Q: A phenylalanine sits among isoleucines and leucines in a helix near the start of our target, the cyanobacterial photosystem I assembly protein Ycf4. The binder is a nanobody.

Target: MLSNTAIEKFIVKLRLQAVIEGIDENAALRYASVRLRLATGEISEYEYSSLIDDIDHIFGSALTSKDTQPSMLNHWIEKQIYELQTI

Starting nanobody: QVQLQESGGGLVQAGGSLRLSCAASRSISSFASMNWYRQPPGMQRELVATIIYEYFIQYADSVKGRFTISRDRARNTVYLQMNSLKPEDTGVYYCNAVEKDPVTGDDINYWGQGTQVTVSS

Here is the predicted structure of the unmutated complex.
Amino acid sequence: MLSNTAIEKFIVKLRLQAVIEGIDENAALRYASVRLRLATGEISEYEYSSLIDDIDHIFGSALTSKDTQPSMLNHWIEKQIYELQTI
Amino acid sequence: QVQLQESGGGLVQAGGSLRLSCAASRSISSFASMNWYRQPPGMQRELVATIIYEYFIQYADSVKGRFTISRDRARNTVYLQMNSLKPEDTGVYYCNAVEKDPVTGDDINYWGQGTQVTVSS
């Protein structure tokens, strides 16, 4: 179990990063939480795909669209999750 | 002032299921975390499940895969779905909400009264 403090600090950075990139904060939070649960083994790849489909349906493809800069936030999220897991 | 009201506890046979509810008197979106703790007979209170800032969920290893924490924003209610219950899950289950003091950053804890869960073999 990751410390609540580490997760709280990550969330603060994530909200700021989403604002900087002009991405909906709730979409960013939902995406990041699903990515973290996958990374920690709390959900399967099948569950991940289903949850991501729901997020894309609600918020559109803002985090996955090539016509915006969601790939920067997506990559940033993956890097932050890797850092959380390494200590 | 925040009030938390647990419900859904009771007596159940091993292998059974229960769903606990925690109704909050304030919007659950305003808390830094909402948590379920349990206190087994003669033991210290232990964290079972947590939702951090509405979306980040973690479980104690002893309940992983059997328990699910969830929330209903419209009802200001947090749930703990408990499946495949074992006698060692017996205890008083407490709802806890944490908010951050906007000036000091300190945790402010709110606790419910607890609900008894008894799992018989």

What kind of evidence do we have?

A: Every structure and every effect on binding here is computed, not measured. Numbering is sequential along each chain, with no antibody scheme. Substitutions are always in the binder, and the residues they contact belong to the target.

Q: The starting design has no reliable placement, so its contacts are unknown. Does A32R in CDR1 with Q58N in CDR2 sacrifice binding strength?

A: Yes, predicted strength drops. The mutant has no reliable placement either, so contacts cannot say why.

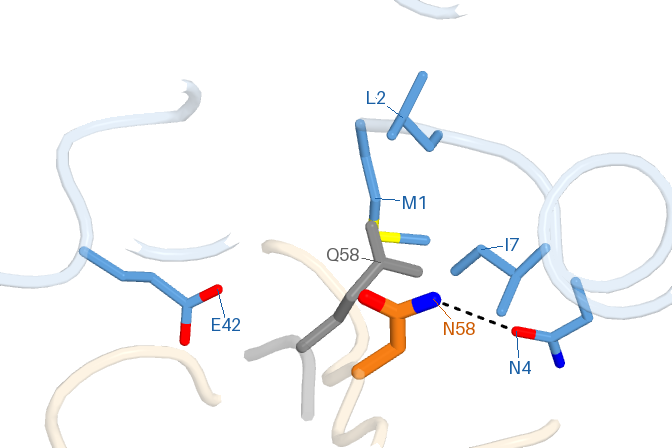
Q58N, old side chain gray and new orange, with target M1, L2, N4 and I7 in blue. The close-ups each come from a single predicted structure, whose polar contacts are dashed; the description keeps to bonds found in a majority of the models.

Q: Gain, loss or no change from I52L, F56V, Q58V and Y59K, all in CDR2?

A: A predicted loss. The binding mode remains uncertain, and no single substitution can be blamed.

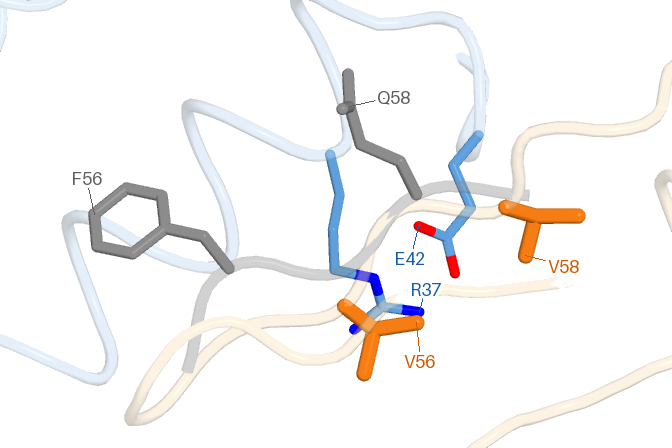
F56V and Q58V with target R37 and E42, the old binder overlaid on the new pose.

Q: Would A32E, Y53H, Y55W and F56K hurt how this binder sticks?

A: Yes, they are predicted to hurt, again with no dependable structure to explain it. The starting design remains the parent sequence.

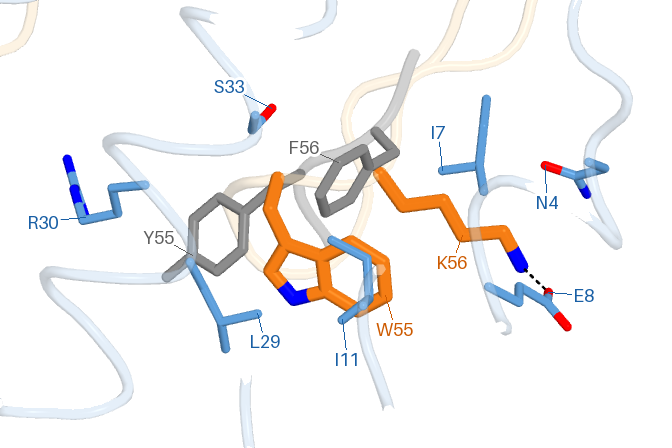
F56K and Y55W with target I7, I11, L29 and S33.

Q: Where does Y53T with I57T, both in CDR2, land relative to the parent sequence?

A: Above it in the predictions, and both are carried forward. A defined pose appears, with T53 against I11 and T57 grazing R37 and E42. Smaller, polar threonines may let the loop settle, though their shares cannot be separated.

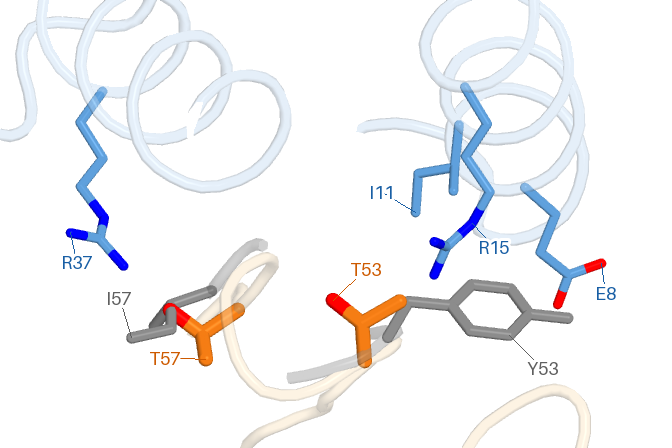
Y53T and I57T with target E8, I11, R15 and R37.

Q: Binder I52 rests on N4, I7, E8 and I11. Y55 lies against target L29 and R30, its backbone hydrogen-bonding to R37. Does I52L with Y55P compromise binding?

A: Yes, predicted binding suffers badly, and the pose becomes uncertain. Proline may distort the loop, but either substitution could contribute.

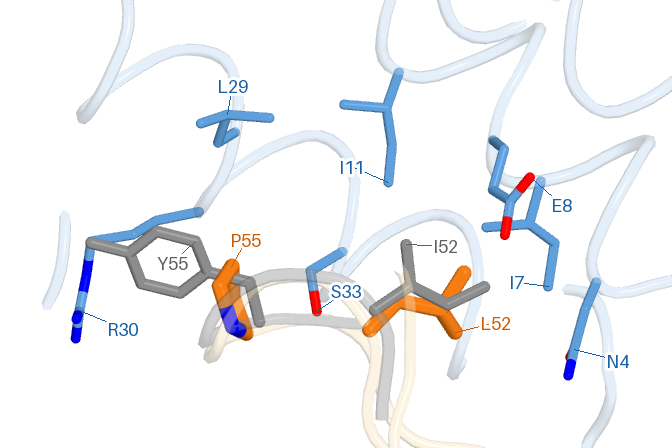
Y55P and I52L with target I7, I11, L29 and R30.

Q: Binder F56 nestles among target I7, F10, I11, L29, A32, S33 and L36. Does F56M, together with I52M beside I7 and I11, sacrifice strength?

A: Yes, a great deal of predicted strength, along with the defined pose. Flexible methionine probably fills this hydrophobic pocket less well than a flat ring, though I52M clouds that reading.

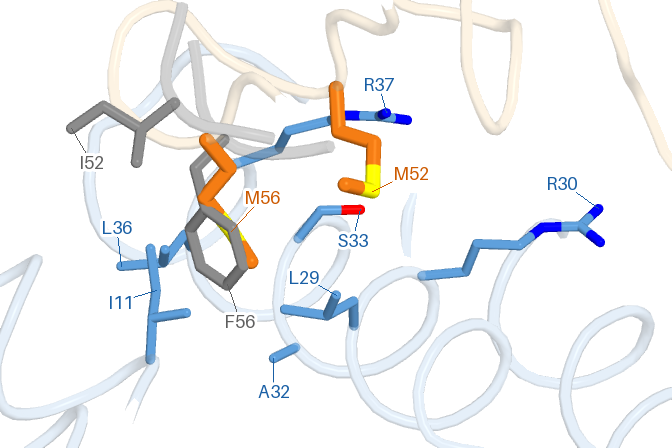
F56M and I52M with target I11, L29, A32 and L36.

Q: Gain, loss or no change from Y55P alone, where tyrosine meets target L29, R30 and R37?

A: A predicted loss, with no settled pose. Proline removes the aromatic ring and restricts the backbone, and either effect could unseat CDR2.

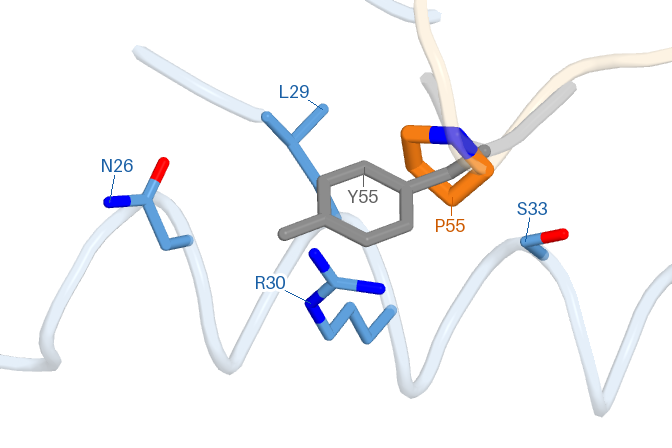
Y55P with target N26, L29, R30 and S33.

Q: Binder A32 grazes E8, and I52 covers N4, I7, E8 and I11. Q58 touches M1, L2 and I7, bonding to the L2 backbone, while I108 in CDR3 has no lasting contact. Would A32R, I52L, Q58N and I108E hurt?

A: No, they should help, and all four join the parent sequence. R32 forms a salt bridge with E8, L52 rests on I7 and E8, and N58 keeps glutamine's contacts while adding a hydrogen bond to N4. E108 stays free. Nearby, T57 now bonds to E42 and Y59 leans on it. The new polar pairings plausibly help, yet A32R with Q58N fares worse in the starting design, so context seems to matter.

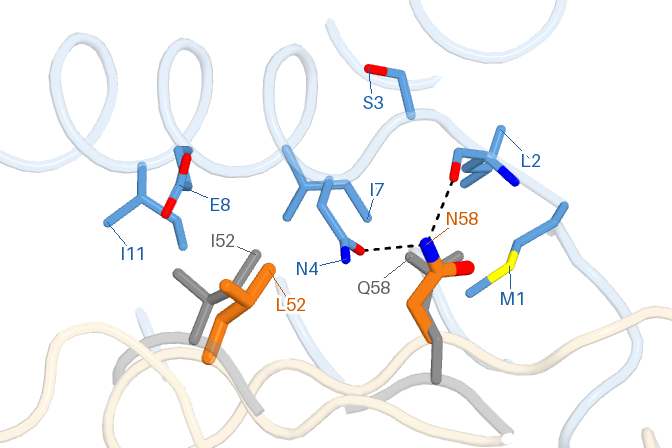
Q58N and I52L with target M1, L2, N4, I7 and E8.

Q: Binder R32 pairs with E8, L52 touches I7 and E8, N58 bonds to L2 and N4, and P102 in CDR3 has no stable partner. Where does R32A, L52I, N58S and P102G land?

A: Far below the parent sequence in the predictions, without a trustworthy pose. Alanine cannot form the salt bridge, and serine may be too short to bridge L2 and N4.

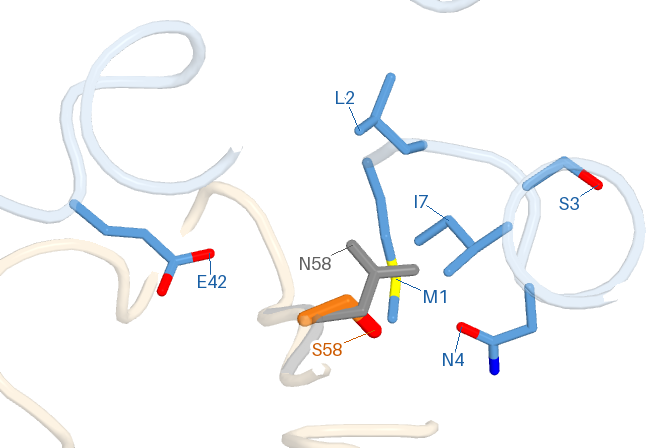
N58S with target M1, L2, N4 and I7, the mutant overlaid on the earlier pose.

Q: Neither binder S30 in CDR1 nor E54 in CDR2 touches the target consistently. Does S30G with E54F compromise binding?

A: No, it is a predicted improvement, and both are kept. G30 still has no partner, but F54 lies on I11, L29 and R15, while Y55 gives up L29. The ring probably covers a greasy patch that glutamate leaves exposed.

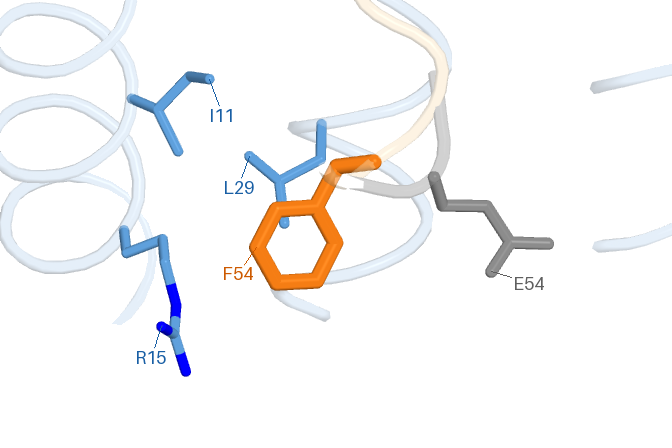
E54F with target I11, R15 and L29.

Q: Binder R32 pairs with E8, and T57 hydrogen-bonds to E42. Does R32H with T57K sacrifice strength?

A: Yes, predicted strength falls sharply and the placement turns doubtful. Histidine is shorter and mostly neutral, a poor partner for E8. Lysine might suit E42, but could be repelled by nearby R37.

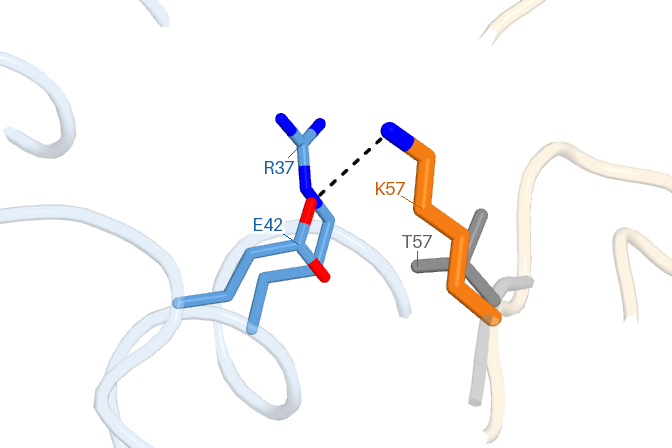
T57K with target R37 and E42.

Q: L52 contacts I7 and E8, and N58 bonds to N4 and the L2 backbone. Gain, loss or no change from L52V with N58D?

A: A large predicted loss, with no clear pose. Valine has less reach, and aspartate lacks the amide's hydrogen-bond donor. Either could be responsible.

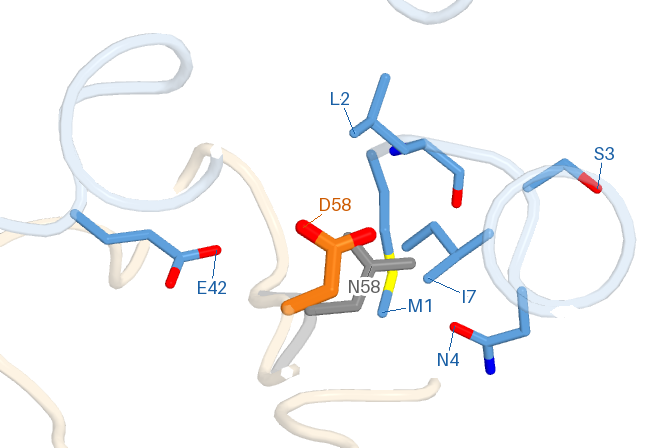
N58D with target M1, L2, N4 and I7, the mutant overlaid on the earlier pose.

Q: Binder R32 meets E8, F54 covers I11, R15 and L29, F56 fills the pocket by F10, and Y59 touches E42. Would R32K, F54P, F56L and Y59K hurt?

A: Yes, they are predicted to hurt severely, leaving no firm pose. Three aromatic rings vanish together, so the lost packing is a likely cause, and this says little about lysine at 32.

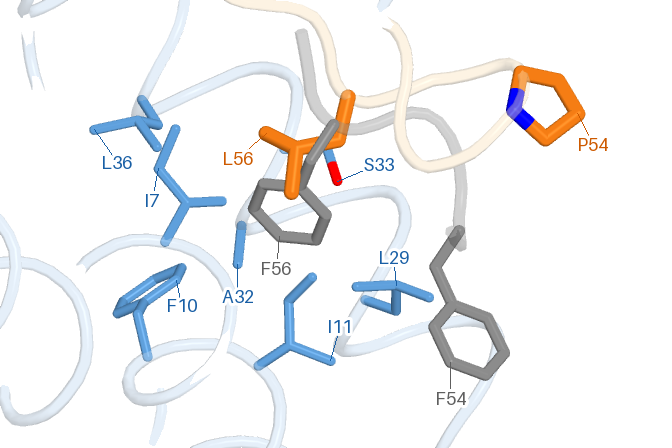
F56L and F54P with target I7, F10, I11, L29 and L36.

Q: T53 only brushes I11, while F56 occupies its pocket. Where does T53F with F56L land?

A: Far below the parent sequence, by prediction, and its placement is unresolved. Leucine may underfill the pocket, or a ring at 53 may crowd the loop.

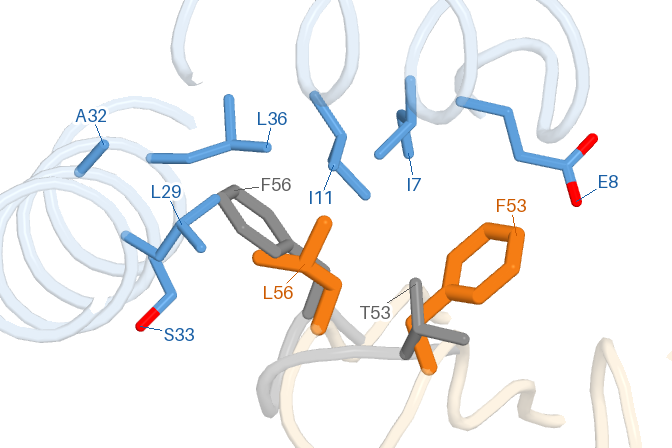
F56L and T53F with target I7, I11, L29 and L36, the mutant overlaid on the earlier pose.

Q: L52 sits on I7 and E8, T53 near I11, F56 in the pocket, and N58 against M1, L2 and N4. Does L52K, T53I, F56I and N58Y compromise binding?

A: Yes, heavily in the predictions, and no convincing pose remains. Possible causes include a charge beside I7, a smaller pocket residue, and a bulky ring replacing the bonding amide.

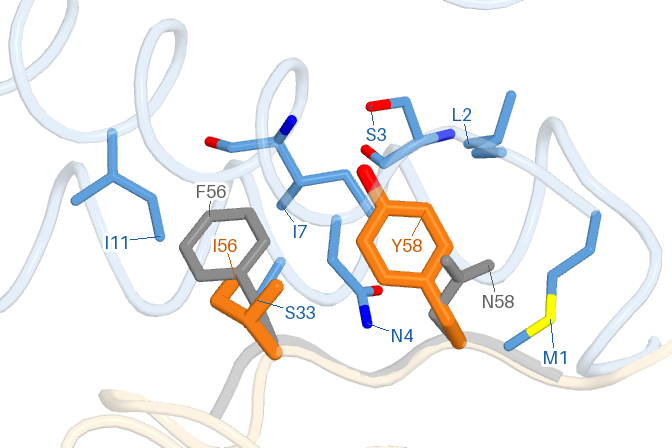
F56I and N58Y with target M1, L2, N4, I7 and I11, the mutant overlaid on the earlier pose.

Q: Binder Y59 in CDR2 leans on E42. Does Y59F sacrifice strength?

A: No, predicted strength improves, and F59 enters the parent sequence. It leans on E42 too, so the hydroxyl appears dispensable, but the contacts do not explain the gain.

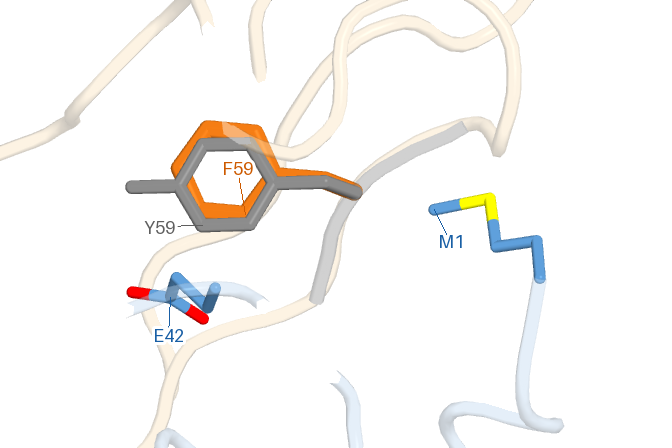
Y59F with target M1 and E42.

Q: Binder R32 holds E8, L52 touches I7 and E8, N58 bonds to L2 and N4, and F59 rests on E42. Gain, loss or no change from R32A, L52I, N58S and F59Y?

A: A large predicted loss, and the pose is uncertain. The first three also occur together in an earlier mutant that falls steeply, which points to that group without singling out a member.

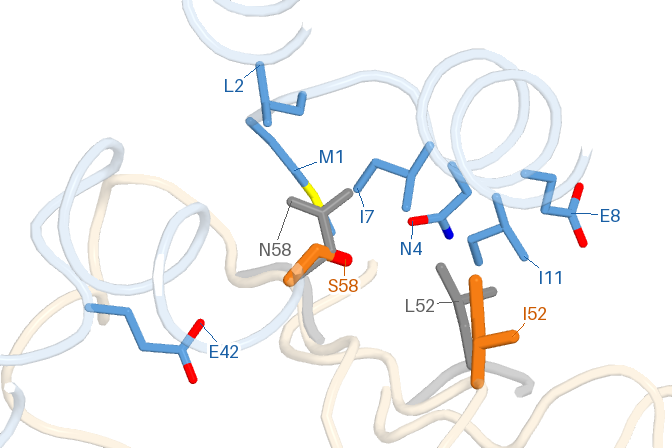
N58S and L52I with target L2, N4, I7 and E8, the mutant overlaid on the earlier pose.

Q: F54 covers I11, R15 and L29. Would F54E alone hurt?

A: Yes, it is predicted to hurt. E54 finds no lasting partner, even with R15 in the vicinity, and T57 loses a hydrogen bond to R37. This isolates position 54, where the ring's packing seems worth more than a negative charge.

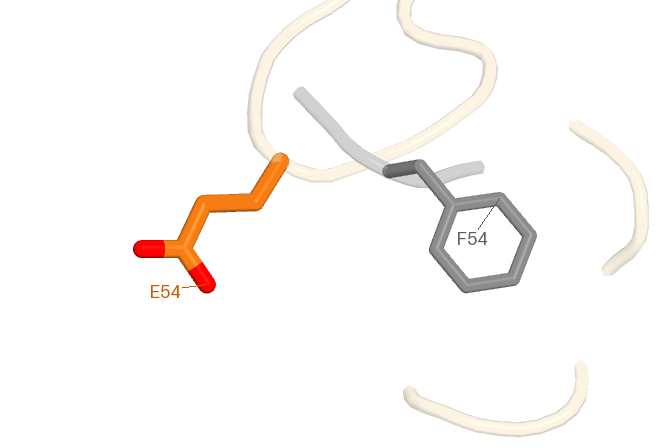
F54E, the old binder overlaid on the new pose, with no target residue close enough to draw.

Q: P102 in CDR3 makes no consistent contact. Where does P102G land?

A: On par in the predictions, so the parent sequence stays. G102 has no partner either, suggesting that P102G contributes little to the earlier loss with R32A, L52I and N58S.

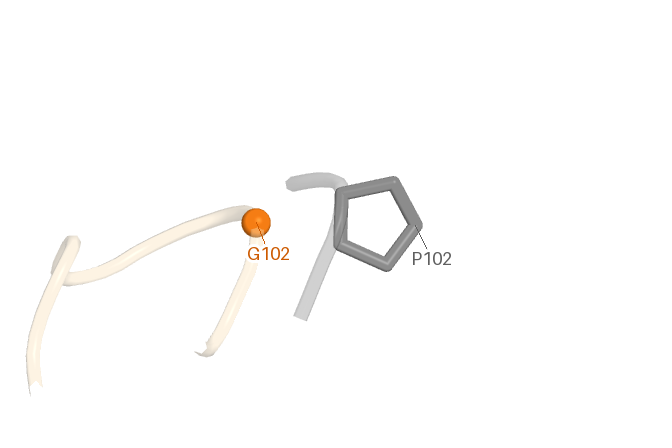
P102G, with no target residue close enough to draw.

Q: Which design is best overall?

A: The one carrying S30G, A32R, I52L, Y53T, E54F, I57T, Q58N, Y59F and I108E. It is predicted to bind far better than the start, with moderate confidence in its interface.

Final nanobody: QVQLQESGGGLVQAGGSLRLSCAASRSISGFRSMNWYRQPPGMQRELVATILTFYFTNFADSVKGRFTISRDRARNTVYLQMNSLKPEDTGVYYCNAVEKDPVTGDDENYWGQGTQVTVSS

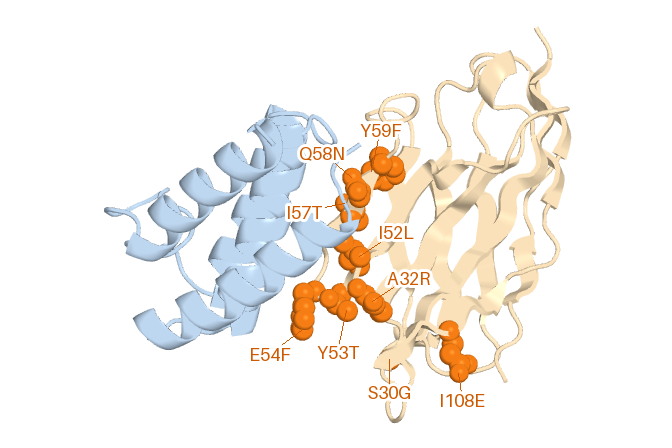
The final complex, target pale blue and binder pale orange, with side chains that differ from the start as orange spheres.

Q: What does this target want from a binder?

A: The predictions favor an interface carried by CDR2, with hydrophobic side chains on the target's helices. Binder F56 fills the pocket around I7, F10, I11, L29 and L36, F54 covers I11, R15 and L29, and L52 rests on I7 and E8. Y55 lies on target R30, and phenylalanine beats tyrosine at 59.

Around that core they favor well-matched polar groups: binder R32 for E8, N58 for N4 and the L2 backbone, and T57 for R37 and E42. Binder T50 also bonds to N4, and framework L47 and D61 meet M1, though these three are untested.

They disfavor proline at 55 and glutamate at 54. Replacing F56, or giving up R32 or N58, also accompanies losses, but always alongside other substitutions, so those warnings are less certain.